# A nanobody against a YbhB/YbcL family Raf kinase inhibitor-like protein

The surface that the nanobody covered on this YbhB/YbcL family protein consisted mostly of loops, mixing charged side chains with prolines and aromatic rings. All structures and binding effects described here were computed, not measured.

Target: MLPFVLTSPDVHPGAPVPRAFVWNADGCEGANRAPRLTWRNAPRTTEHLRLTVIDRDVPKAGGWVHWNVTNIPRGARGIGPLLPRGAVAGMNDFGTAGWGGPCPPPGELHHYTFRVEALDAAGRTVGDASFVAVYRR

Starting nanobody: QVQLQESGGGLVQAGGSLRLSCAASGYISSILGMGWYRQAPGKEREFVAAIDIDGSTDYADSVKGRFTISRDNAKNTVYLQMNSLKPEDTAVYYCAALNIEDPFEHYWGQGTQVTVSS

This is the structural model for those sequences.
């Protein structure tokens, strides 16, 4: 059985998030473009998926939510600036819908966990895949 | 501006317990959440636990079931109860706070050393 894997042509595990995807206000000079993410080998019982990007280096329960996309259809193999039909872009902690890029306090290296969860028809997690990228301004 | 002061660190045998305190003073009405982070020598600072103004809590996987974060609003103090301590919990523990008005500036304490001997 092949592992459930999350990858990105835009954001590489252990590497800094490229400036194109960094927040575009509050002293951060990115373009705030949503990165492309792809996954493979979701469990066969998958009914839908959820994609999150979260920074737990912010002292807030649940961390700082940069992206929270729900109801991704089981046939989808990725997400990016355009969402699969039926997927719902939730509110991020900047107060906007969709992607909000990294903007940690100056001088702090933060860790951003990109995670995709596979959910069955009962809403239970049947698999997940993740990687961590970093950013310091 | 908020000032954070940690206390309660020290030397303890593996399997033992310690309780850390973080007292907040200054403009504390602006605090949205507080948390504990730790840094061992030669390692990056890592998340331990957080508690929000509404009482919601969050823990790193490595401490779930052993550590408990709590707060006493009357004293403006957050606690980290650390049970079943292991040598790998040895680190400087920092208290941090998230400002509701400027989430791009965090407040940090000076840190308190926790050493767990085998």
């Amino acid at each position: 059985m092949l592992p459930f894997v999350l990858t990105s042509p835009d954001v590489h595990p252990g590497a800094p998030v490229p400036r194109a995807f960094v927040w575009n206000a509050d002293g951060c000079e990115g373009a705030n473009r949503a990165p492309r993410l792809t996954w493979r080998n979701a469990p066969r019982t998958t009914e839908h998926l959820r994609l999150t990007v979260i920074d737990r280096d912010v002292p807030k329960a649940g961390g700082w939510v940069h992206w929270n996309v729900t109801n991704i259809p089981r046939g989808a193999r990725g997400i990016g600036p355009l969402l699969p039909r039926g997927a719902v872009a939730g509110m991020n902690d900047f107060g906007t819908a969709g992607w909000g890029g990294p903007c940690p306090p100056p001088g702090e290296l933060h860790h951003y966990t990109f995670r995709v969860e596979a959910l069955d028809a009962a809403g239970r997690t049947v698999g997940d895949a993740s990687f961590v990228a970093v950013y310091r301004r | 501006q908020v000032q954070l002061q940690e206390s309660g660190g020290g030397l303890v045998q593996a399997g033992g317990s310690l309780r850390l305190s973080c007292a907040a003073s200054g403009y504390i009405s602006s605090i949205l959440g507080m948390g504990w982070y730790r840094q061992a020598p030669g390692k990056e600072r890592e998340f331990v636990a957080a508690i929000d103004i509404d009482g919601s809590t969050d823990y790193a996987d490595s401490v779930k079931g052993r550590f408990t974060i709590s707060r006493d609003n009357a004293k403006n103090t957050v606690y980290l109860q650390m049970n079943s301590l292991k040598p790998e919990d040895t680190a400087v523990y920092y208290c941090a706070a998230l400002n509701i008005e400027d989430p791009f500036e965090h407040y940090w304490g000076q840190g308190t050393q926790v050493t767990v001997s085998s």

Numbering runs sequentially along each chain rather than by an antibody scheme. Residues belong to the nanobody unless assigned to the target.

The starting design gathered around the target loop from R56 to G62, using CDR2, CDR3 and framework residues Y37 and F47. CDR3 also reached target W64, F94 and P105. Each round modified the current lead, initially this design, and was compared with it.

## Round 1: T57V

T57V, in CDR2, weakened predicted binding and was dropped. Threonine and valine both only grazed target A61, so the contacts did not explain the cost of replacing a hydroxyl with a methyl group.

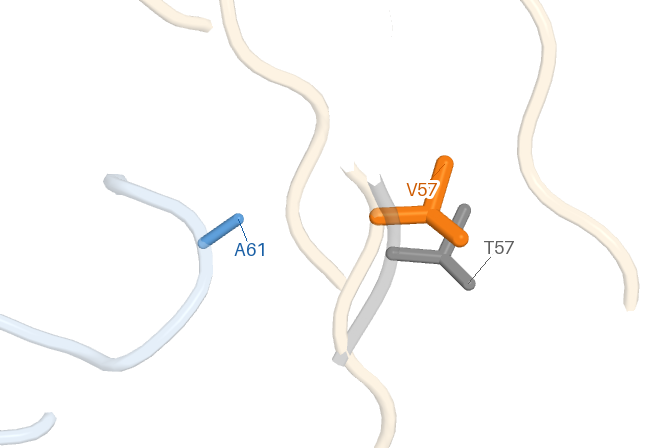
T57V beside target A61, with the old side chain gray, the new one orange and target residues blue. Dashes in these pictures mark polar contacts in a single prediction; the description keeps to bonds found in a majority of the models.

## Round 2: A50G

With A50G, in CDR2, the modelled interaction became much weaker. Alanine had rested against target K60, whereas the glycine variant had no reliable pose. Removing the methyl group may have cost packing or loosened the backbone. Alanine stayed.

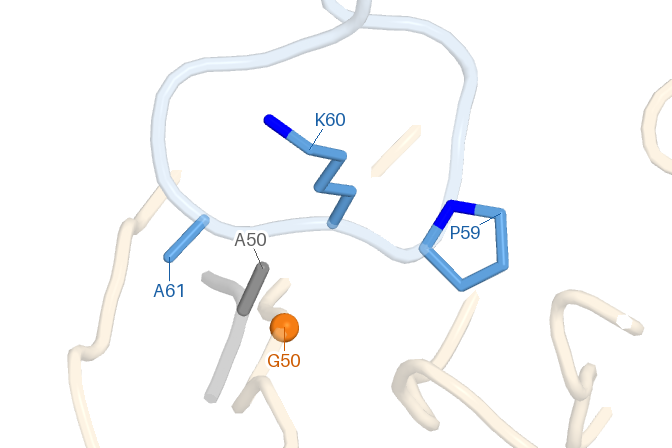
A50G with target P59, K60 and A61.

## Round 3: S56N

The CDR2 mutation S56N underperformed badly in silico and was discarded. Serine had only brushed target A61, yet with asparagine the complex could not be placed with confidence. So light a contact offered little explanation.

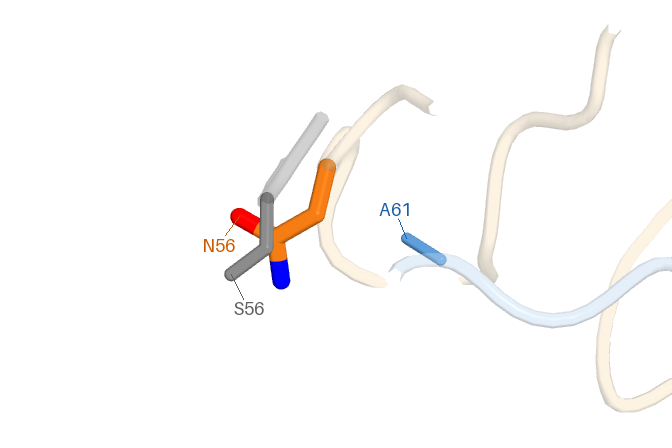
S56N beside target A61.

## Round 4: G33V and A50E

Combining G33V in CDR1 with A50E in CDR2 made predicted binding far weaker. G33 had skimmed target P59 and A50 had lain against target K60, but the variant found no dependable pose. Either larger side chain might have crowded that loop, even though glutamate can pair with lysine. Neither was kept.

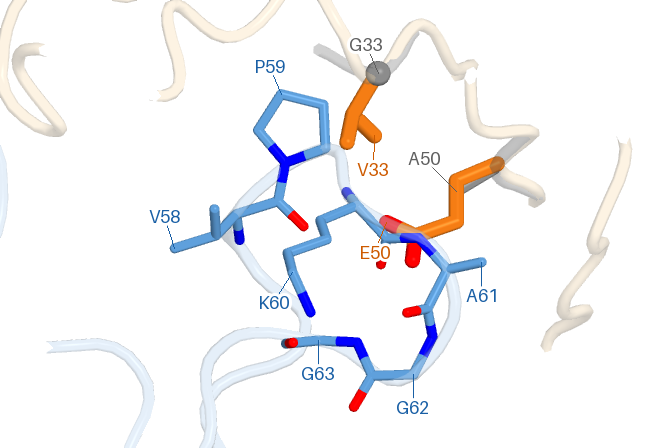
G33V and A50E, laid onto the earlier design's pose, with target V58 to G63.

## Round 5: I53R

I53R, in CDR2, strengthened the modelled interaction and entered the current lead. Neither isoleucine nor arginine touched the target consistently, leaving the gain from this added positive charge unexplained.

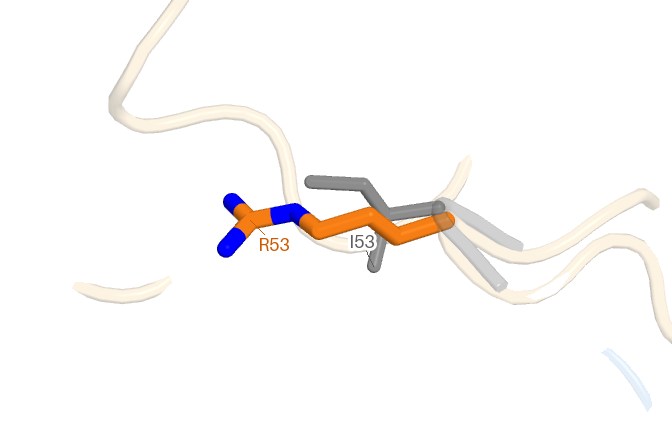
I53R, with no target residue close enough to be drawn.

## Round 6: D102R

The CDR3 charge reversal D102R outperformed the current lead in silico and was carried forward. Neither side chain held a persistent contact in this comparison. A better electrostatic match to nearby acidic target residues was one possible reason.

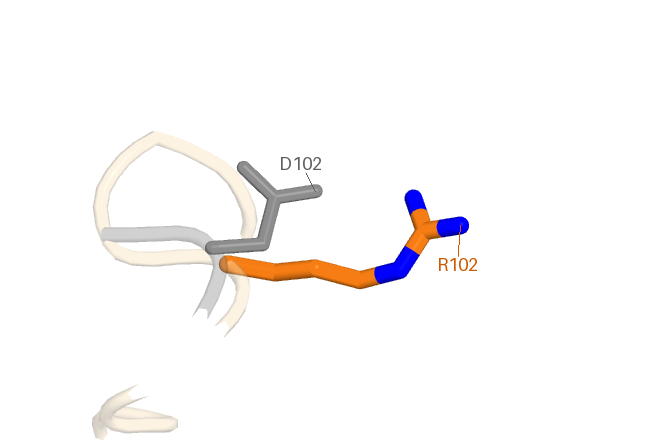
D102R, with no target residue near enough to show.

## Round 7: T57V

Tried in the current lead, which now carried R53 and R102, T57V left predicted binding essentially unchanged. Both side chains again just grazed target A61. The penalty of round 1 therefore seemed to depend on the background, but valine offered no advantage and threonine remained.

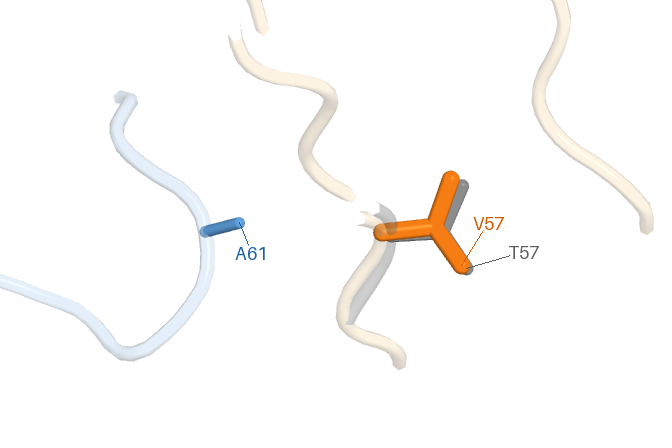
T57V next to target A61.

## Round 8: D58S

Predicted binding was much weaker with D58S, in CDR2, and the mutation was rejected. Aspartate had formed a salt bridge with target R56. Serine still lay against target A61 and hydrogen-bonded to the target G62 backbone, but lost the bridge and the packing against G62. Y37 also lost its hydrogen bond to the target R56 backbone.

New contacts from L32 to target K60 and from L98 to target W64 did not compensate. The likely lesson was that a neutral hydroxyl could not replace a carboxylate facing arginine.

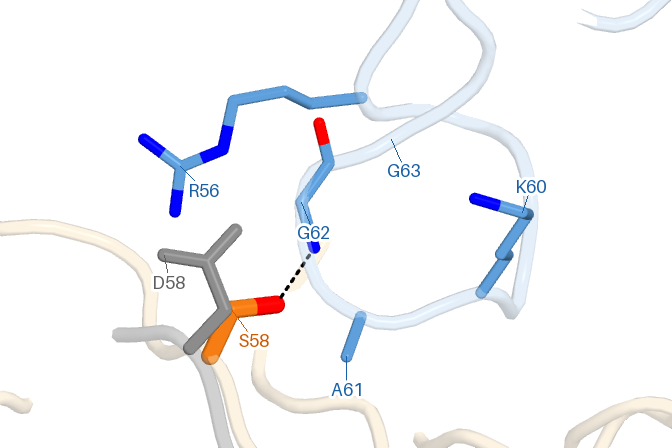
D58S with target R56, K60, A61, G62 and G63.

## Round 9: A96M

A96M, at the base of CDR3, fell far behind the current lead in silico and was set aside. Methionine met target P59 as alanine had, but its surroundings shifted. L98 lost target K60, F104 lost target F94, and H106 lost target P59. Meanwhile A50 gained target P59, L98 reached target W64, and R102 formed a salt bridge with target D26. The longer side chain probably disturbed a fit that alanine already satisfied.

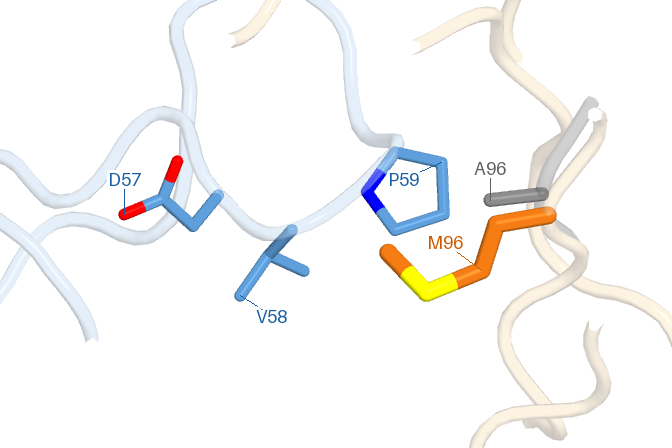
A96M with target D57, V58 and P59.

## Round 10: M34Y and H106L

Together, M34Y in CDR1 and H106L in CDR3 gave stronger predicted binding, and both joined the current lead. Tyrosine, like methionine, only skimmed target P59. Leucine kept histidine's contacts with target P59 and P105, whose nonpolar rings suit an aliphatic partner, but gave up target V58.

Elsewhere, R102 settled against target D26 in a salt bridge, while D52 and L98 lost their packing against target K60, and F104 lost target F94. Neither mutation could be credited alone.

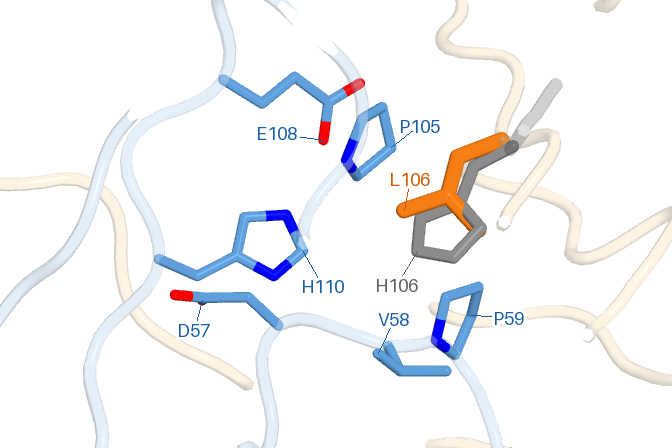
H106L with target D57, V58, P59, P105, E108 and H110.

## Round 11: G35V

The modelled interaction weakened sharply with G35V, in CDR1, so glycine was retained. It had lightly touched target P59, and the valine variant gave no trustworthy pose. A branched side chain may have blocked the proline's close approach.

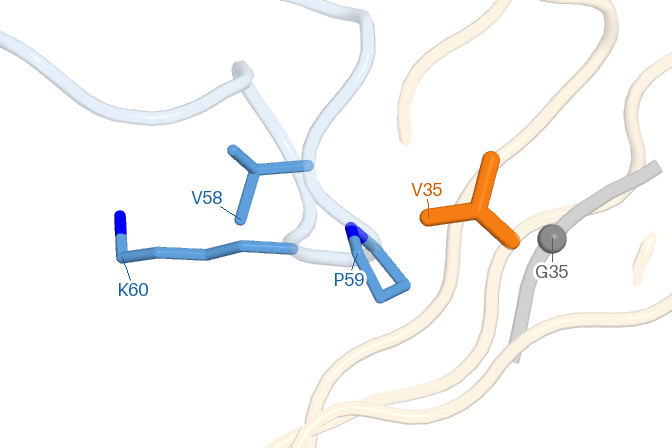
G35V with target V58, P59 and K60.

## Round 12: G33I

G33I, in CDR1, underperformed by a wide margin in silico and was abandoned. Glycine's faint contact with target P59 gave way to an uncertain pose. Echoing round 4, this single mutation suggested that position 33 needed either glycine's small size or its backbone freedom.

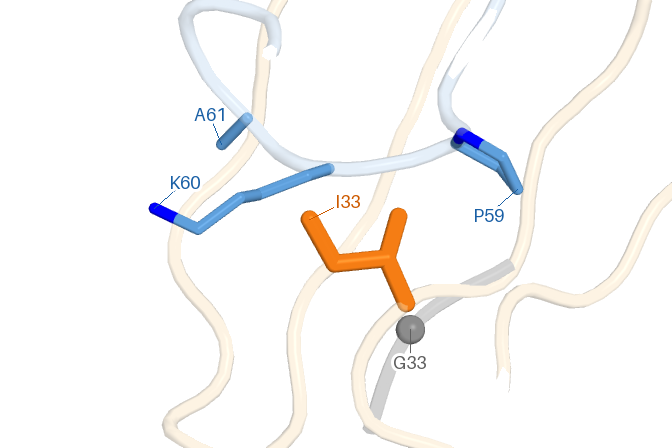
G33I, laid onto the earlier design's pose, with target P59, K60 and A61.

## Round 13: G33R and R102E

Pairing G33R in CDR1 with R102E in CDR3 greatly weakened predicted binding, and neither was adopted. In the current lead, R102 lay against target D26 and F94, forming a salt bridge with the former and a hydrogen bond to the latter's backbone. The variant had no convincing pose. Glutamate could have repelled target D26, but bulk at position 33, beside target P59, might have been enough by itself.

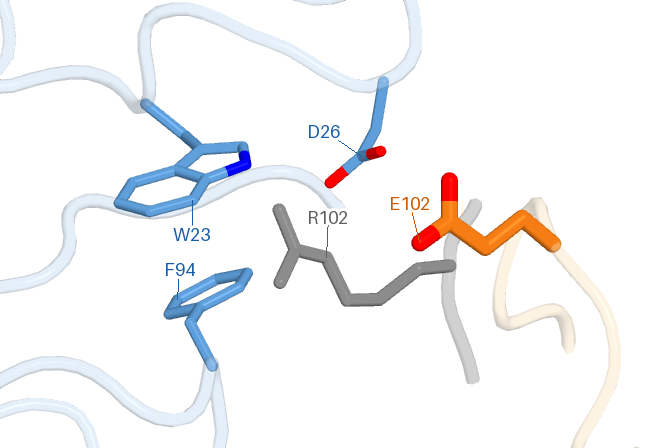
R102E, laid onto the earlier design's pose, with target W23, D26 and F94.

## Round 14: E105K

E105K, in CDR3, made no appreciable difference to predicted binding and was not kept. Neither residue engaged the target steadily. L98 regained target K60 and P103 picked up target F94 and C103, while R102 lost its hold on target F94. These changes may have cancelled out, and extra positive charge evidently did not help everywhere.

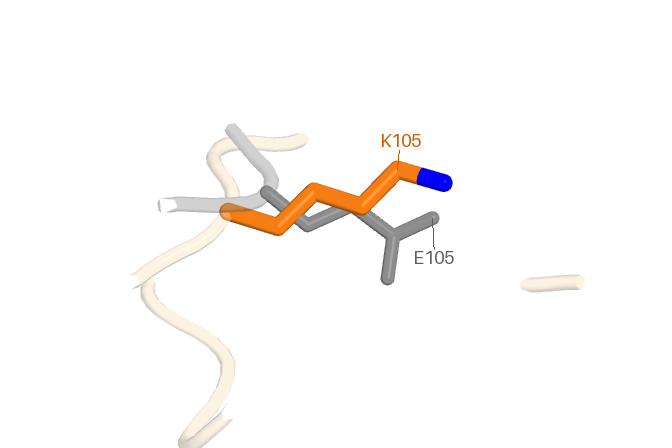
E105K, with no target residue close enough to appear.

## Round 15: Y34M and R102D

Restoring the starting residues through Y34M in CDR1 and R102D in CDR3 weakened the modelled interaction, so the current lead stood. Position 34 still only brushed target P59. Aspartate kept none of arginine's contacts with target D26 and F94, although D52 and L98 recovered their packing against target K60. Taken with round 6, this pointed to position 102, without excluding a contribution from position 34.

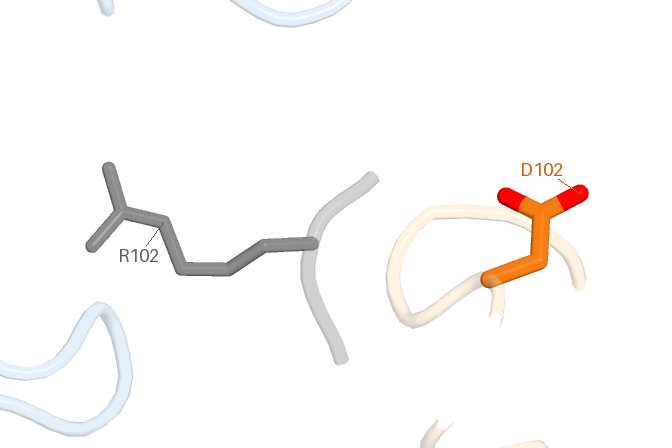
R102D, with the old binder laid onto the new pose and no target residue close enough to be drawn.

## Round 16: G35Y

Predicted binding fell steeply with G35Y, in CDR1, which was also discarded. Glycine had sat at the edge of target P59, and no credible pose emerged with tyrosine. Aromatic rings often stack well on proline, but here, as with valine, there was probably too little room.

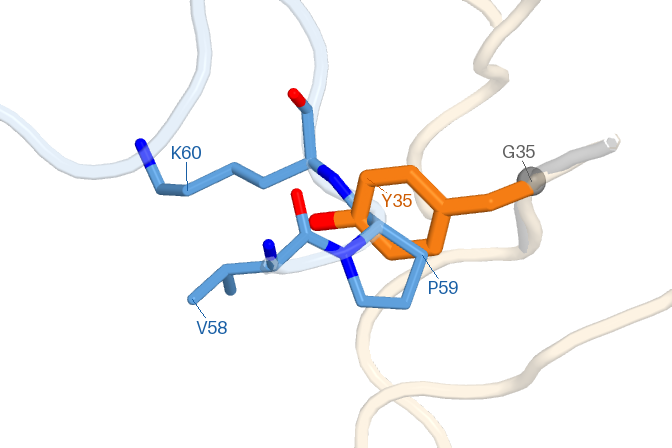
G35Y, laid onto the earlier design's pose, with target V58, P59 and K60.

## What the target asked of a binder

The best design came from round 10 and carried M34Y, I53R, D102R and H106L. Its predicted binding was far stronger than that of the starting nanobody, and its interface was modelled with confidence.

Final nanobody: QVQLQESGGGLVQAGGSLRLSCAASGYISSILGYGWYRQAPGKEREFVAAIDRDGSTDYADSVKGRFTISRDNAKNTVYLQMNSLKPEDTAVYYCAALNIERPFELYWGQGTQVTVSS

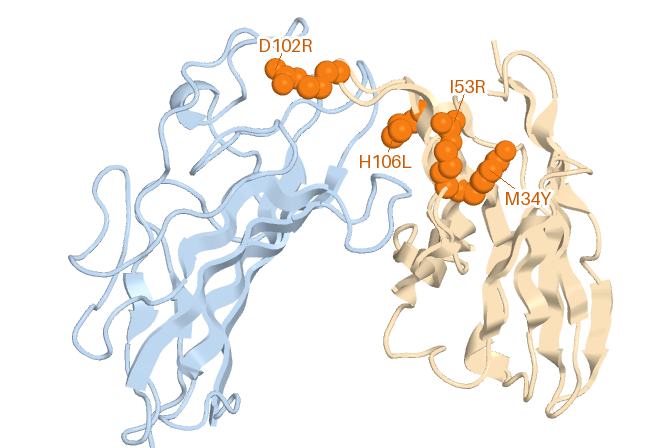
The whole final complex, with the target pale blue, the nanobody pale orange and side chains differing from the start as orange spheres.

The predictions favored a close fit around target P59 and K60, with glycine at 33 and 35 and alanine at 50 and 96. Flanking this were an aspartate at 58 for target R56 and an arginine at 102 for target D26. Arginine at 53 was preferred for reasons the contacts did not reveal, and Y34 and L106 were supported only as a pair.

Other positions carried the interface but were never varied. L98 supplied nonpolar packing against target V58 and P59, as did F104 against target V58, W64, C103 and P105. Y37 and F47 placed aromatic rings along target R56 to P59. Hydrogen bonds linked Y37 to the target R56 backbone, D52 to the target A61 backbone, E44 to target H111 and W108 to target E108.

The predictions argued against added bulk at 33, 35 or 96, glycine at 50, asparagine at 56, loss of the negative charge at 58, and an acidic side chain at 102.